The starting design is a nanobody modelled against a DUF5329 domain-containing protein from Alcaligenaceae. Its CDR1 lies across a largely hydrophobic patch of target helices, CDR2 reaches acidic residues in and near the target's loops, and CDR3 rests mainly along one helix.

Target sequence: MTLKTCMACAITGLSFVTTAVLAQSAPSQAQGAFAKEAYEIARNMNGLADYCQRKGYIQPGSVEDARKLLPMVESMSPDKSGGDAAEAYGIKGYVLDGTRPPVQLAESELSESEWCQQAAEGWRHWAAQLAR

Starting design: QVQLQESGGGLVQAGGSLRLSCTTSGLFFDYYYISWFRQAPGEEREFVGAIRWGRRSADYADSVKGRFTISRDNAKNTFYLQMNSLKTEDTAVYYCAAASLRGGNRAEEYLYWGQGTQVTVSS

The predicted pose of the binder on its target:
Amino acid sequence: MTLKTCMACAITGLSFVTTAVLAQSAPSQAQGAFAKEAYEIARNMNGLADYCQRKGYIQPGSVEDARKLLPMVESMSPDKSGGDAAEAYGIKGYVLDGTRPPVQLAESELSESEWCQQAAEGWRHWAAQLAR
Amino acid sequence: QVQLQESGGGLVQAGGSLRLSCTTSGLFFDYYYISWFRQAPGEEREFVGAIRWGRRSADYADSVKGRFTISRDNAKNTFYLQMNSLKTEDTAVYYCAAASLRGGNRAEEYLYWGQGTQVTVSS
């Protein structure tokens, strides 16, 4: 069927295979992929918080701030696959920022110290918002 | 519940300046790709620009490079578009939109959109 957006109809003419379905840009499918990538980023950020603390750039409280954000992002993604790999990249100092392959923090535009401190500020801000 | 809301649009003379704001709830800006788009009457939405977390430089459409500047204020949960040297062809509804961090410049990659704010540039 060449139509792109309709469920097949056994009836003439109006067979809407418009596919179909379809297509698969259905809202829930797109929403799931979106949420899964955000979940992977949140896991990567948790790993990077550990990296930043191990390097001495941030305080342990900042690591806890990053960890407080994970449940909210995680709850939006039914698919948790890829999270362990994303976190492992973070522990090794690699950022998943939409670029492929992952970018070493040491090779980013900011210095590692700058990046870690800026990230900690962001994590503290959002963790405070969750606390209300 | 994810929501984005733009503000700051209005009527301005060519050569003038305007600053748009986008706020969000339900999203941590650092974990998503937030971009500005615009739509002129009768046209499709077009990418204006975005900045990724951890980078100093933003990406811009060629038509706005050098005139528009994007910035973020995490303490205020706000994403800005500073528009300078405005031209009549910048007249459009301006949107902020959110995609995953793998998003780029195509509107189909964006799941959440604000309501839009009108910018009208008179000659």

Every structure and every gain, loss or tie described here is computed rather than measured. Numbering is sequential along each chain, not an antibody scheme. Residues belong to the binder unless marked as the target's, and each design is built on and compared with the running best.

## Design 1

Q: Y31 lies against target I41, A42, M45, L69 and V73, S57 grazes target E109, and L101 meets target I41 and D97. What do Y31N, S57T and L101N do?

A: Predicted affinity is far lower, so the start remains the running best. No reliable pose emerges, but two polar asparagines probably suit the hydrophobic surface around target I41 poorly.

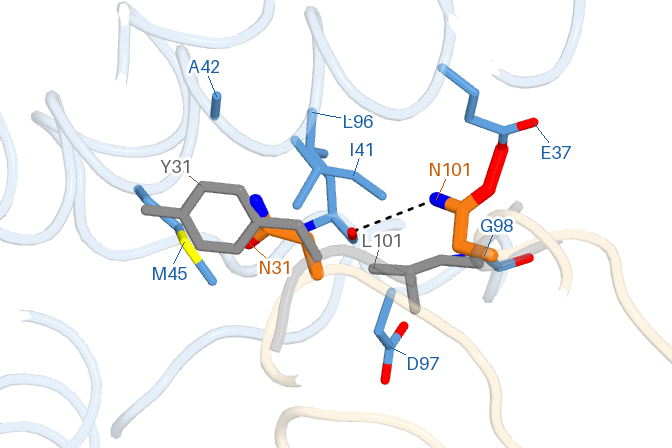
Y31N and L101N, with old side chains gray and new ones orange, near target I41, M45 and D97 in blue. Only one of the repeated predictions is pictured each time, with dashes for its possible hydrogen bonds; the text goes by what most predictions agree on, which may be fewer bonds.

## Design 2

Q: F28 contacts target L69, M72, V73, W126 and L130. How does F28P fare?

A: It ranks better and becomes the running best. Proline keeps only target M72 and W126, but L27 now reaches target V73 and M76, and V2 meets target F34. A compact, rigid residue may let CDR1 settle more favorably.

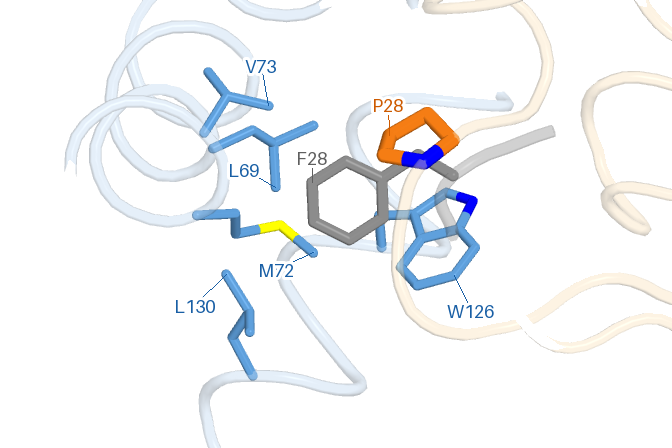
F28P beside target L69, M72 and W126.

## Design 3

Q: G26 only skims target M72 and W126. What follows from G26Y?

A: It is predicted to impair binding and is dropped. Tyrosine hydrogen-bonds to the backbone of target M72 and rests on target M72 and M76, contacts that P28 and L27 respectively lose. It seems to displace its neighbors.

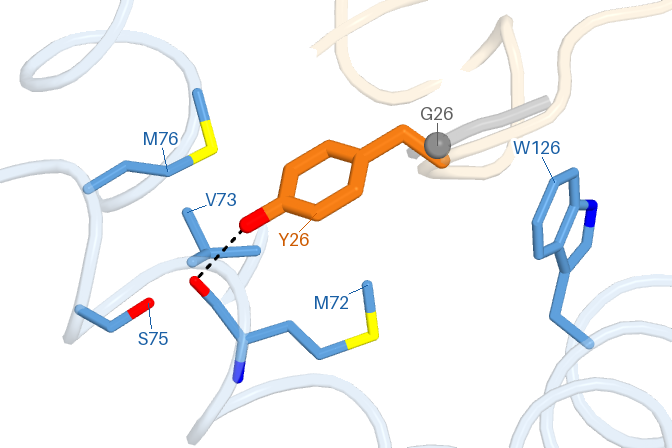
G26Y near target M72 and M76.

## Design 4

Q: D30 brushes target I41, Y31 covers target I41, A42, M45 and V73, and R102 forms a salt bridge with target E37. What about D30M, Y31L and R102S?

A: Predicted affinity is higher, and all three carry forward. M30 nestles against target M45, G122 and W123, L31 retains target I41 and A42, and S102 gives up the salt bridge. Replacing a charge with methionine beside a nonpolar patch plausibly helps, though no mutation is tested alone.

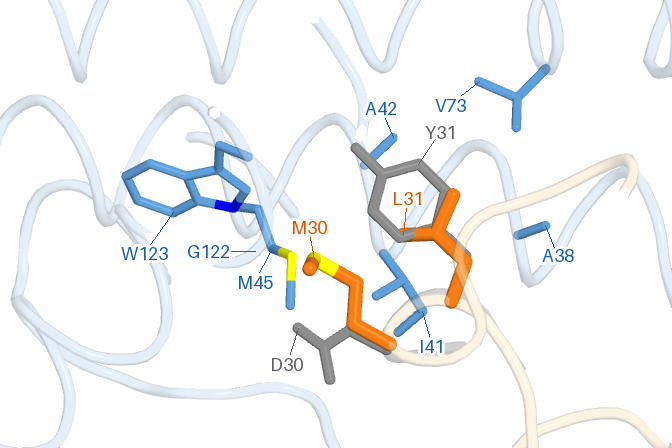
Y31L and D30M with target I41, A42, M45 and W123.

## Design 5

Q: L31 touches target I41 and A42, S57 hydrogen-bonds to target E109, and S100 sits on target F34 while hydrogen-bonding to target E37. How do L31F, S57T and S100P compare?

A: The design ranks worse and is set aside. F31 reaches further, to target A38, L69 and V73, but P28 loses target L69. T57 keeps its bonds, whereas P100 loses target E37. Either crowding in CDR1 or proline's constraint on CDR3 could be responsible.

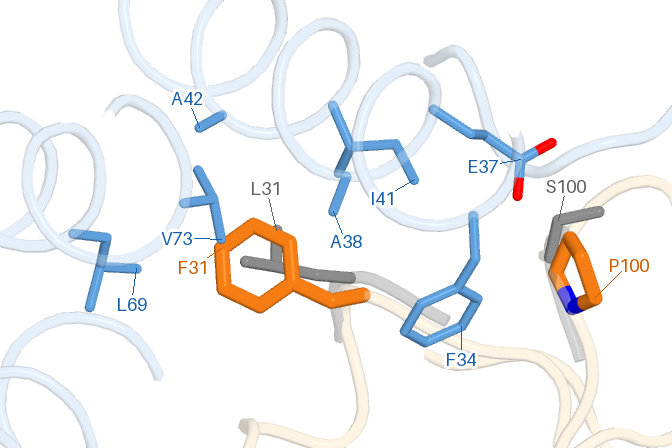
L31F and S100P near target F34, E37, I41 and L69.

## Design 6

Q: P28 rests on target L69 and W126. What does P28Y bring?

A: Predicted affinity is much lower, so proline stays. Tyrosine keeps both contacts and hydrogen-bonds to target W123, yet V2 and L27 leave target F34, and L27 also loses target M72. The large ring apparently shifts the surrounding loop.

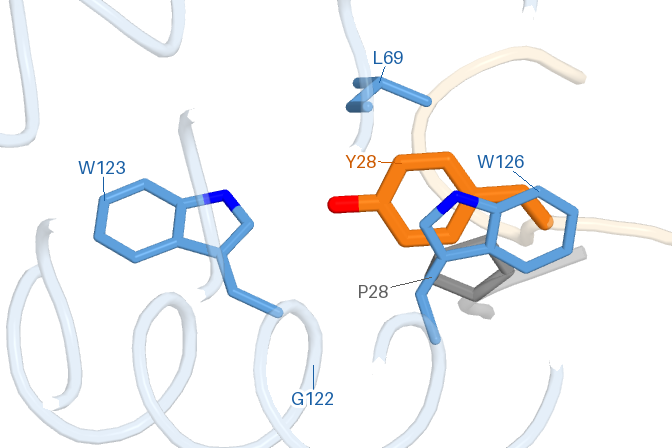
P28Y among target L69, W123 and W126.

## Design 7

Q: G54 grazes target L110 and W115, S100 contacts target F34 and E37, and the L101 side chain meets target I41 and D97. What happens with G54L, S100H and L101K?

A: The design ranks far worse and is discarded. H100 keeps its partners, and K101 forms a salt bridge with target E40. L54 lands on target W115, Q118 and A119 while W53 loses the first two, so displacing the tryptophan may be part of the cost.

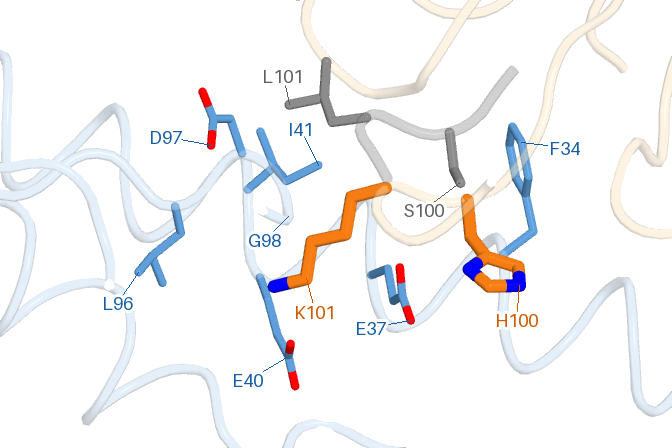
L101K and S100H beside target F34, E37, E40 and I41.

## Design 8

Q: L27 lies on target F34, M72 and M76, L101 on target I41 and D97, and L111 on target A30, Q31 and F34. What comes of L27N, L101Q and L111G?

A: They are predicted to impair binding severely and are not kept. The complex cannot be modelled with confidence. Removing three leucines probably strips away too much hydrophobic contact.

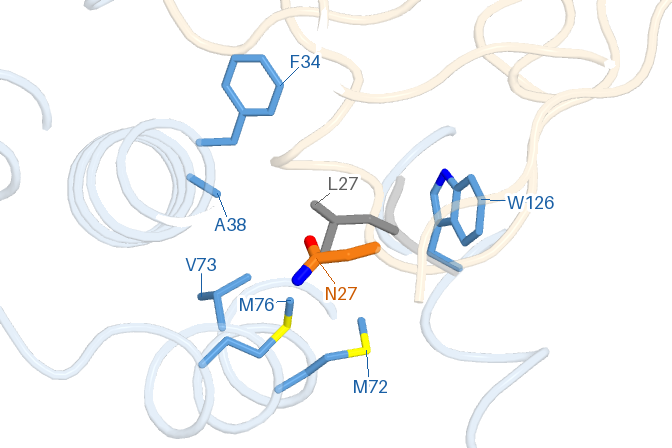
L27N near target F34, M72 and M76.

## Design 9

Q: G26 skims target M72 and W126, Y32 leans on target F34, and R52 touches target T99 and hydrogen-bonds to the backbone of target D97. How do G26L, Y32F and R52N fare?

A: Predicted affinity is far lower, and the running best stands. L26 gains little, F32 stays on target F34, and N52 keeps the hydrogen bond but loses target T99. R55 also loses its salt bridge to target D97, suggesting a looser hold on that loop.

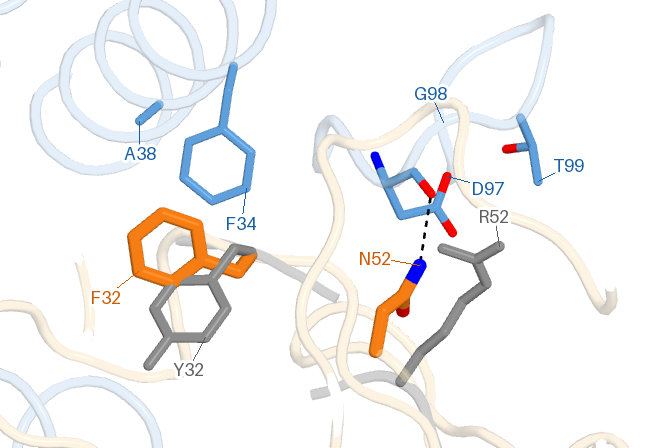
R52N and Y32F with target F34, D97 and T99.

## Design 10

Q: Y112 sits against target F34. What is the effect of Y112V?

A: It ranks worse, so tyrosine stays. Valine makes no lasting target contact and is probably too short to reach the aromatic ring.

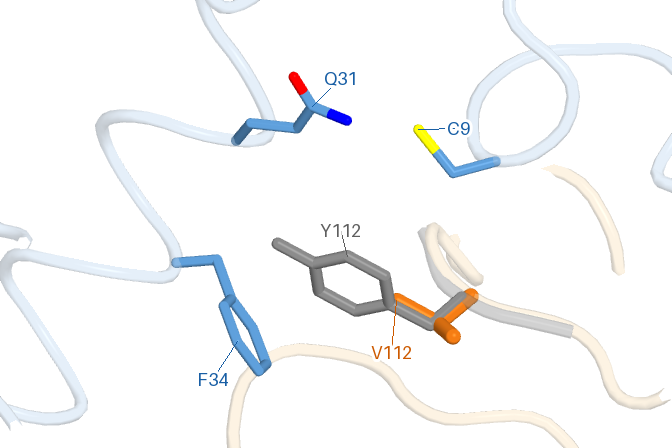
Y112V near target Q31 and F34.

## Design 11

Q: F29 and Y33 have no consistent target contact, while S57 hydrogen-bonds to target E109. What do F29S, Y33R and S57T do?

A: They are predicted to improve binding and join the running best. S29 only brushes target W126, R33 makes no stable contact, and T57 preserves the existing bonds. In the framework, N74 gains a hydrogen bond to target Q118 and N77 meets target W126. The mutated residues' own contacts do not explain the gain.

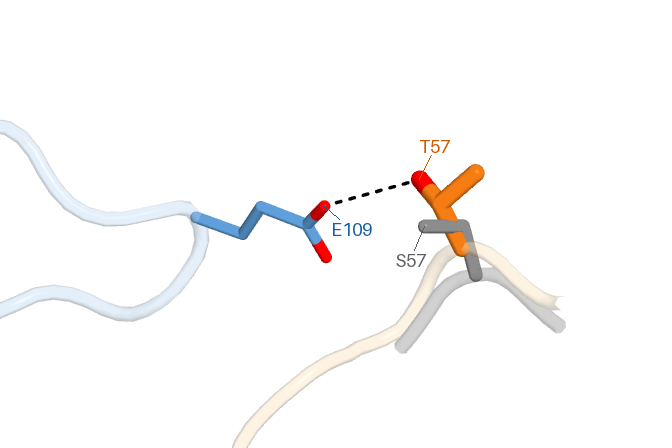
S57T beside target E109.

## Design 12

Q: R52 engages target D97 and T99, R56 contacts target E109 and L110 and pairs with target E114, and S100 hydrogen-bonds to target E37. What about R52S, R56L and S100L?

A: The design ranks much worse and is dropped. S52 hardly reaches target D97, L56 lies on target L110 and W115, and L100 on target F34 and E37. Nonpolar contact seems a poor substitute for hydrogen bonds and a salt bridge at these acidic sites.

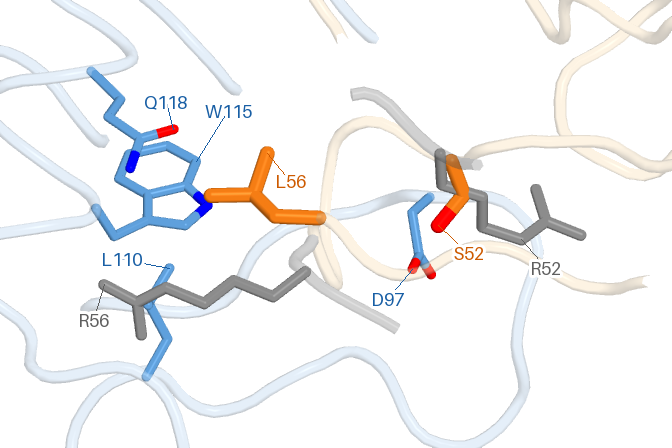
R56L and R52S near target D97, L110 and W115, with the old binder laid onto the new pose.

## Design 13

Q: S100 hydrogen-bonds to target E37. How does S100A compare?

A: Predicted affinity is about the same, and serine is retained. Alanine trades the bond for close contact with target F34 and E37, suggesting that the hydroxyl is dispensable if the residue stays small.

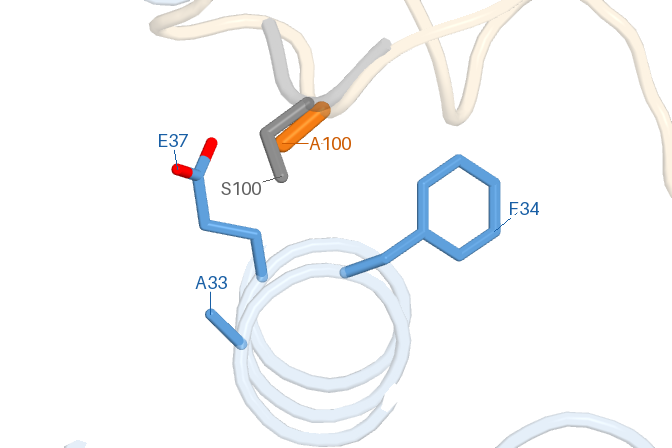
S100A beside target A33, F34 and E37.

## Design 14

Q: L27 contacts target F34, M72 and M76, M30 meets target M45, G122 and W123, and Y32 touches target F34. What follows from L27M, M30I and Y32W?

A: The design ranks far worse and goes no further. M27 loses target M72, and I30 keeps only target M45. W32 holds target F34, but V2 and Y112 lose it. Isoleucine may lack methionine's reach, and tryptophan may crowd out its neighbors.

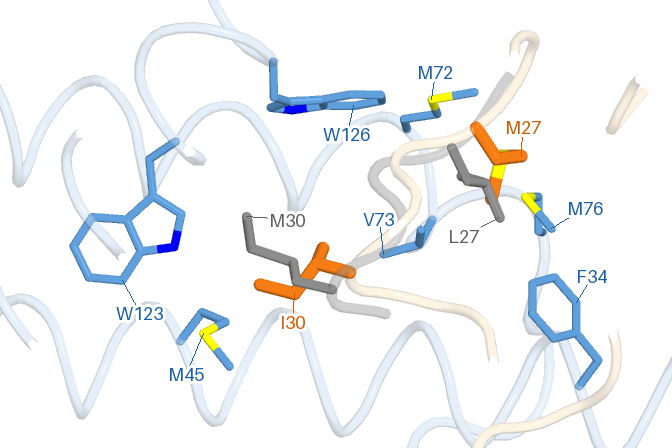
L27M and M30I with target M45, M72, M76 and W123.

## Design 15

Q: L27 covers target F34, M72 and M76, and L31 covers target I41 and A42. R55 pairs with target D97, hydrogen-bonds to target T99 and touches target E109. What happens with L27Q, L31D and R55H?

A: Predicted affinity is much lower, and none is kept. Q27 makes only glancing contacts, D31 meets just target A38, and H55 retains only target E109. Polar groups on the hydrophobic patch and the lost salt bridge may both contribute.

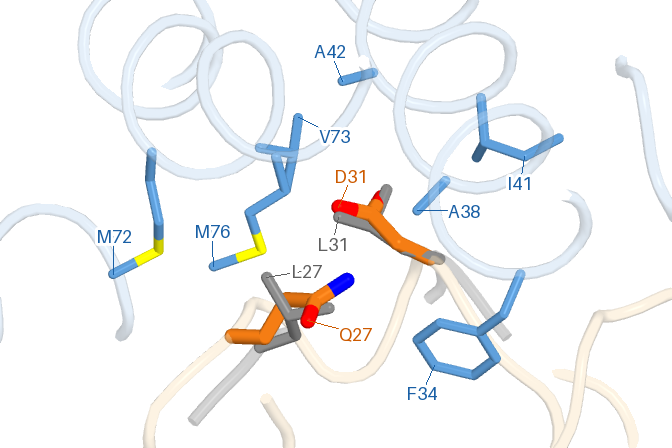
L27Q and L31D near target F34, A38, I41 and M72.

## Design 16

Q: P28 touches target L69 and W126, L31 target I41 and A42, and Y32 target F34. How do P28F, L31F and Y32A fare?

A: They are predicted to impair binding greatly and are discarded. F28 moves to target F34, A38, V73 and M76, F31 spreads its contacts, and A32 still meets target F34. V2 and L27 lose that residue, again suggesting that added rings rearrange CDR1 unfavorably.

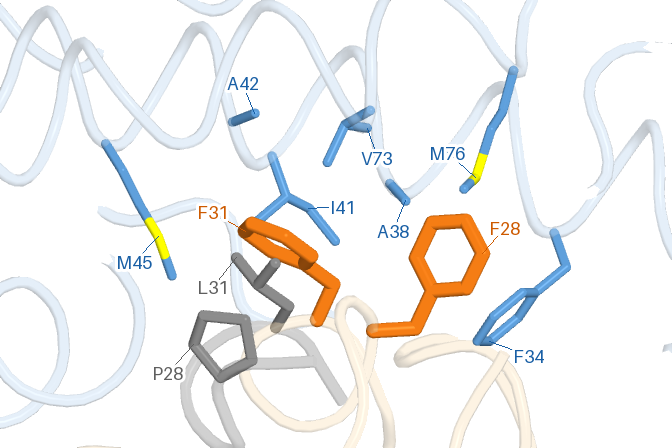
L31F and P28F among target F34, A38, I41 and V73.

## Design 17

Q: G26 grazes target M72 and W126, S100 bonds to target E37, and Y112 rests on target F34. What comes of G26E, S100L and Y112L?

A: The design ranks far worse, leaving the running best unchanged. E26 remains peripheral, and L100 contacts target A33, F34 and E37. L112 scarcely reaches target F34, while V2 and L27 lose it, so poorer packing around that ring is a likely cause.

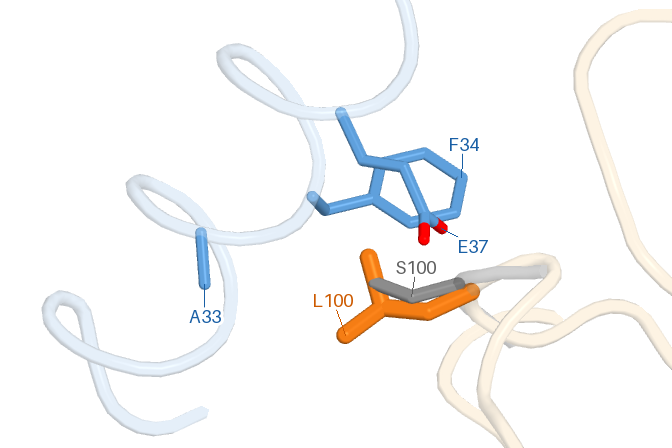
S100L beside target A33, F34 and E37.

## Design 18

Q: S29 lightly brushes target W126. What does S29V do?

A: It ranks about level, and serine stays. Valine finds no steady partner, consistent with a position at the margin of the interface.

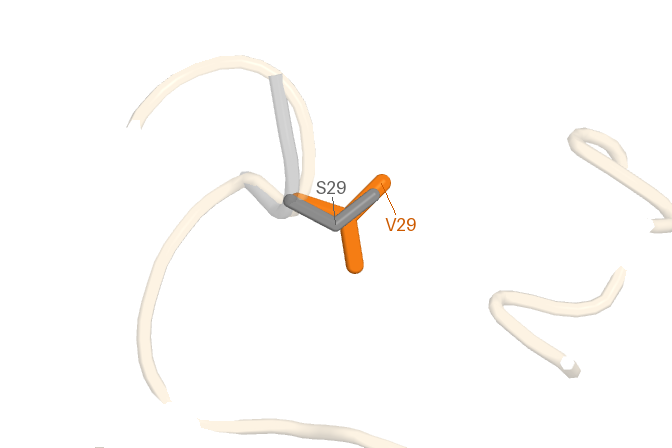
S29V, with no target residue close enough to be drawn.

## What the predictions favor

Design 11 is the overall best. It carries F28P, F29S, D30M, Y31L, Y33R, S57T and R102S, ranks far better than the start, and has a confidently predicted interface.

Final design: QVQLQESGGGLVQAGGSLRLSCTTSGLPSMLYRISWFRQAPGEEREFVGAIRWGRRTADYADSVKGRFTISRDNAKNTFYLQMNSLKTEDTAVYYCAAASLSGGNRAEEYLYWGQGTQVTVSS

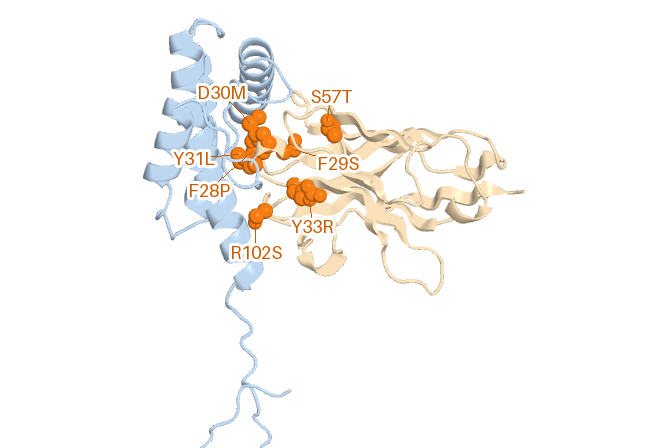
The final complex, with the target pale blue, the binder pale orange and side chains that differ from the start as orange spheres.

On the helices, the predictions favor nonaromatic hydrophobic side chains: L27 against target F34, M72 and M76, compact P28 against target L69 and W126, flexible M30 against target M45 and W123, and L31 against target I41 and A42. V2, Y32, L111 and aromatic Y112 also surround target F34, while L101 covers target I41 and W53 lies on target W115, Q118 and A119.

At the acidic sites, they favor positive charge and hydrogen bonds: R52 and R55 at target D97, R56 at target E114, and T57 at target E109. Serine or alanine suits binder position 100, beside target E37.

They disfavor aromatic rings at binder positions 26 and 28, and valine at 112. Combined mutations also argue, less directly, against polar replacements for the interface leucines, bulk at 54 or 100, and removing the CDR2 arginines. A larger side chain that gains contacts at its neighbors' expense tends to lower predicted affinity.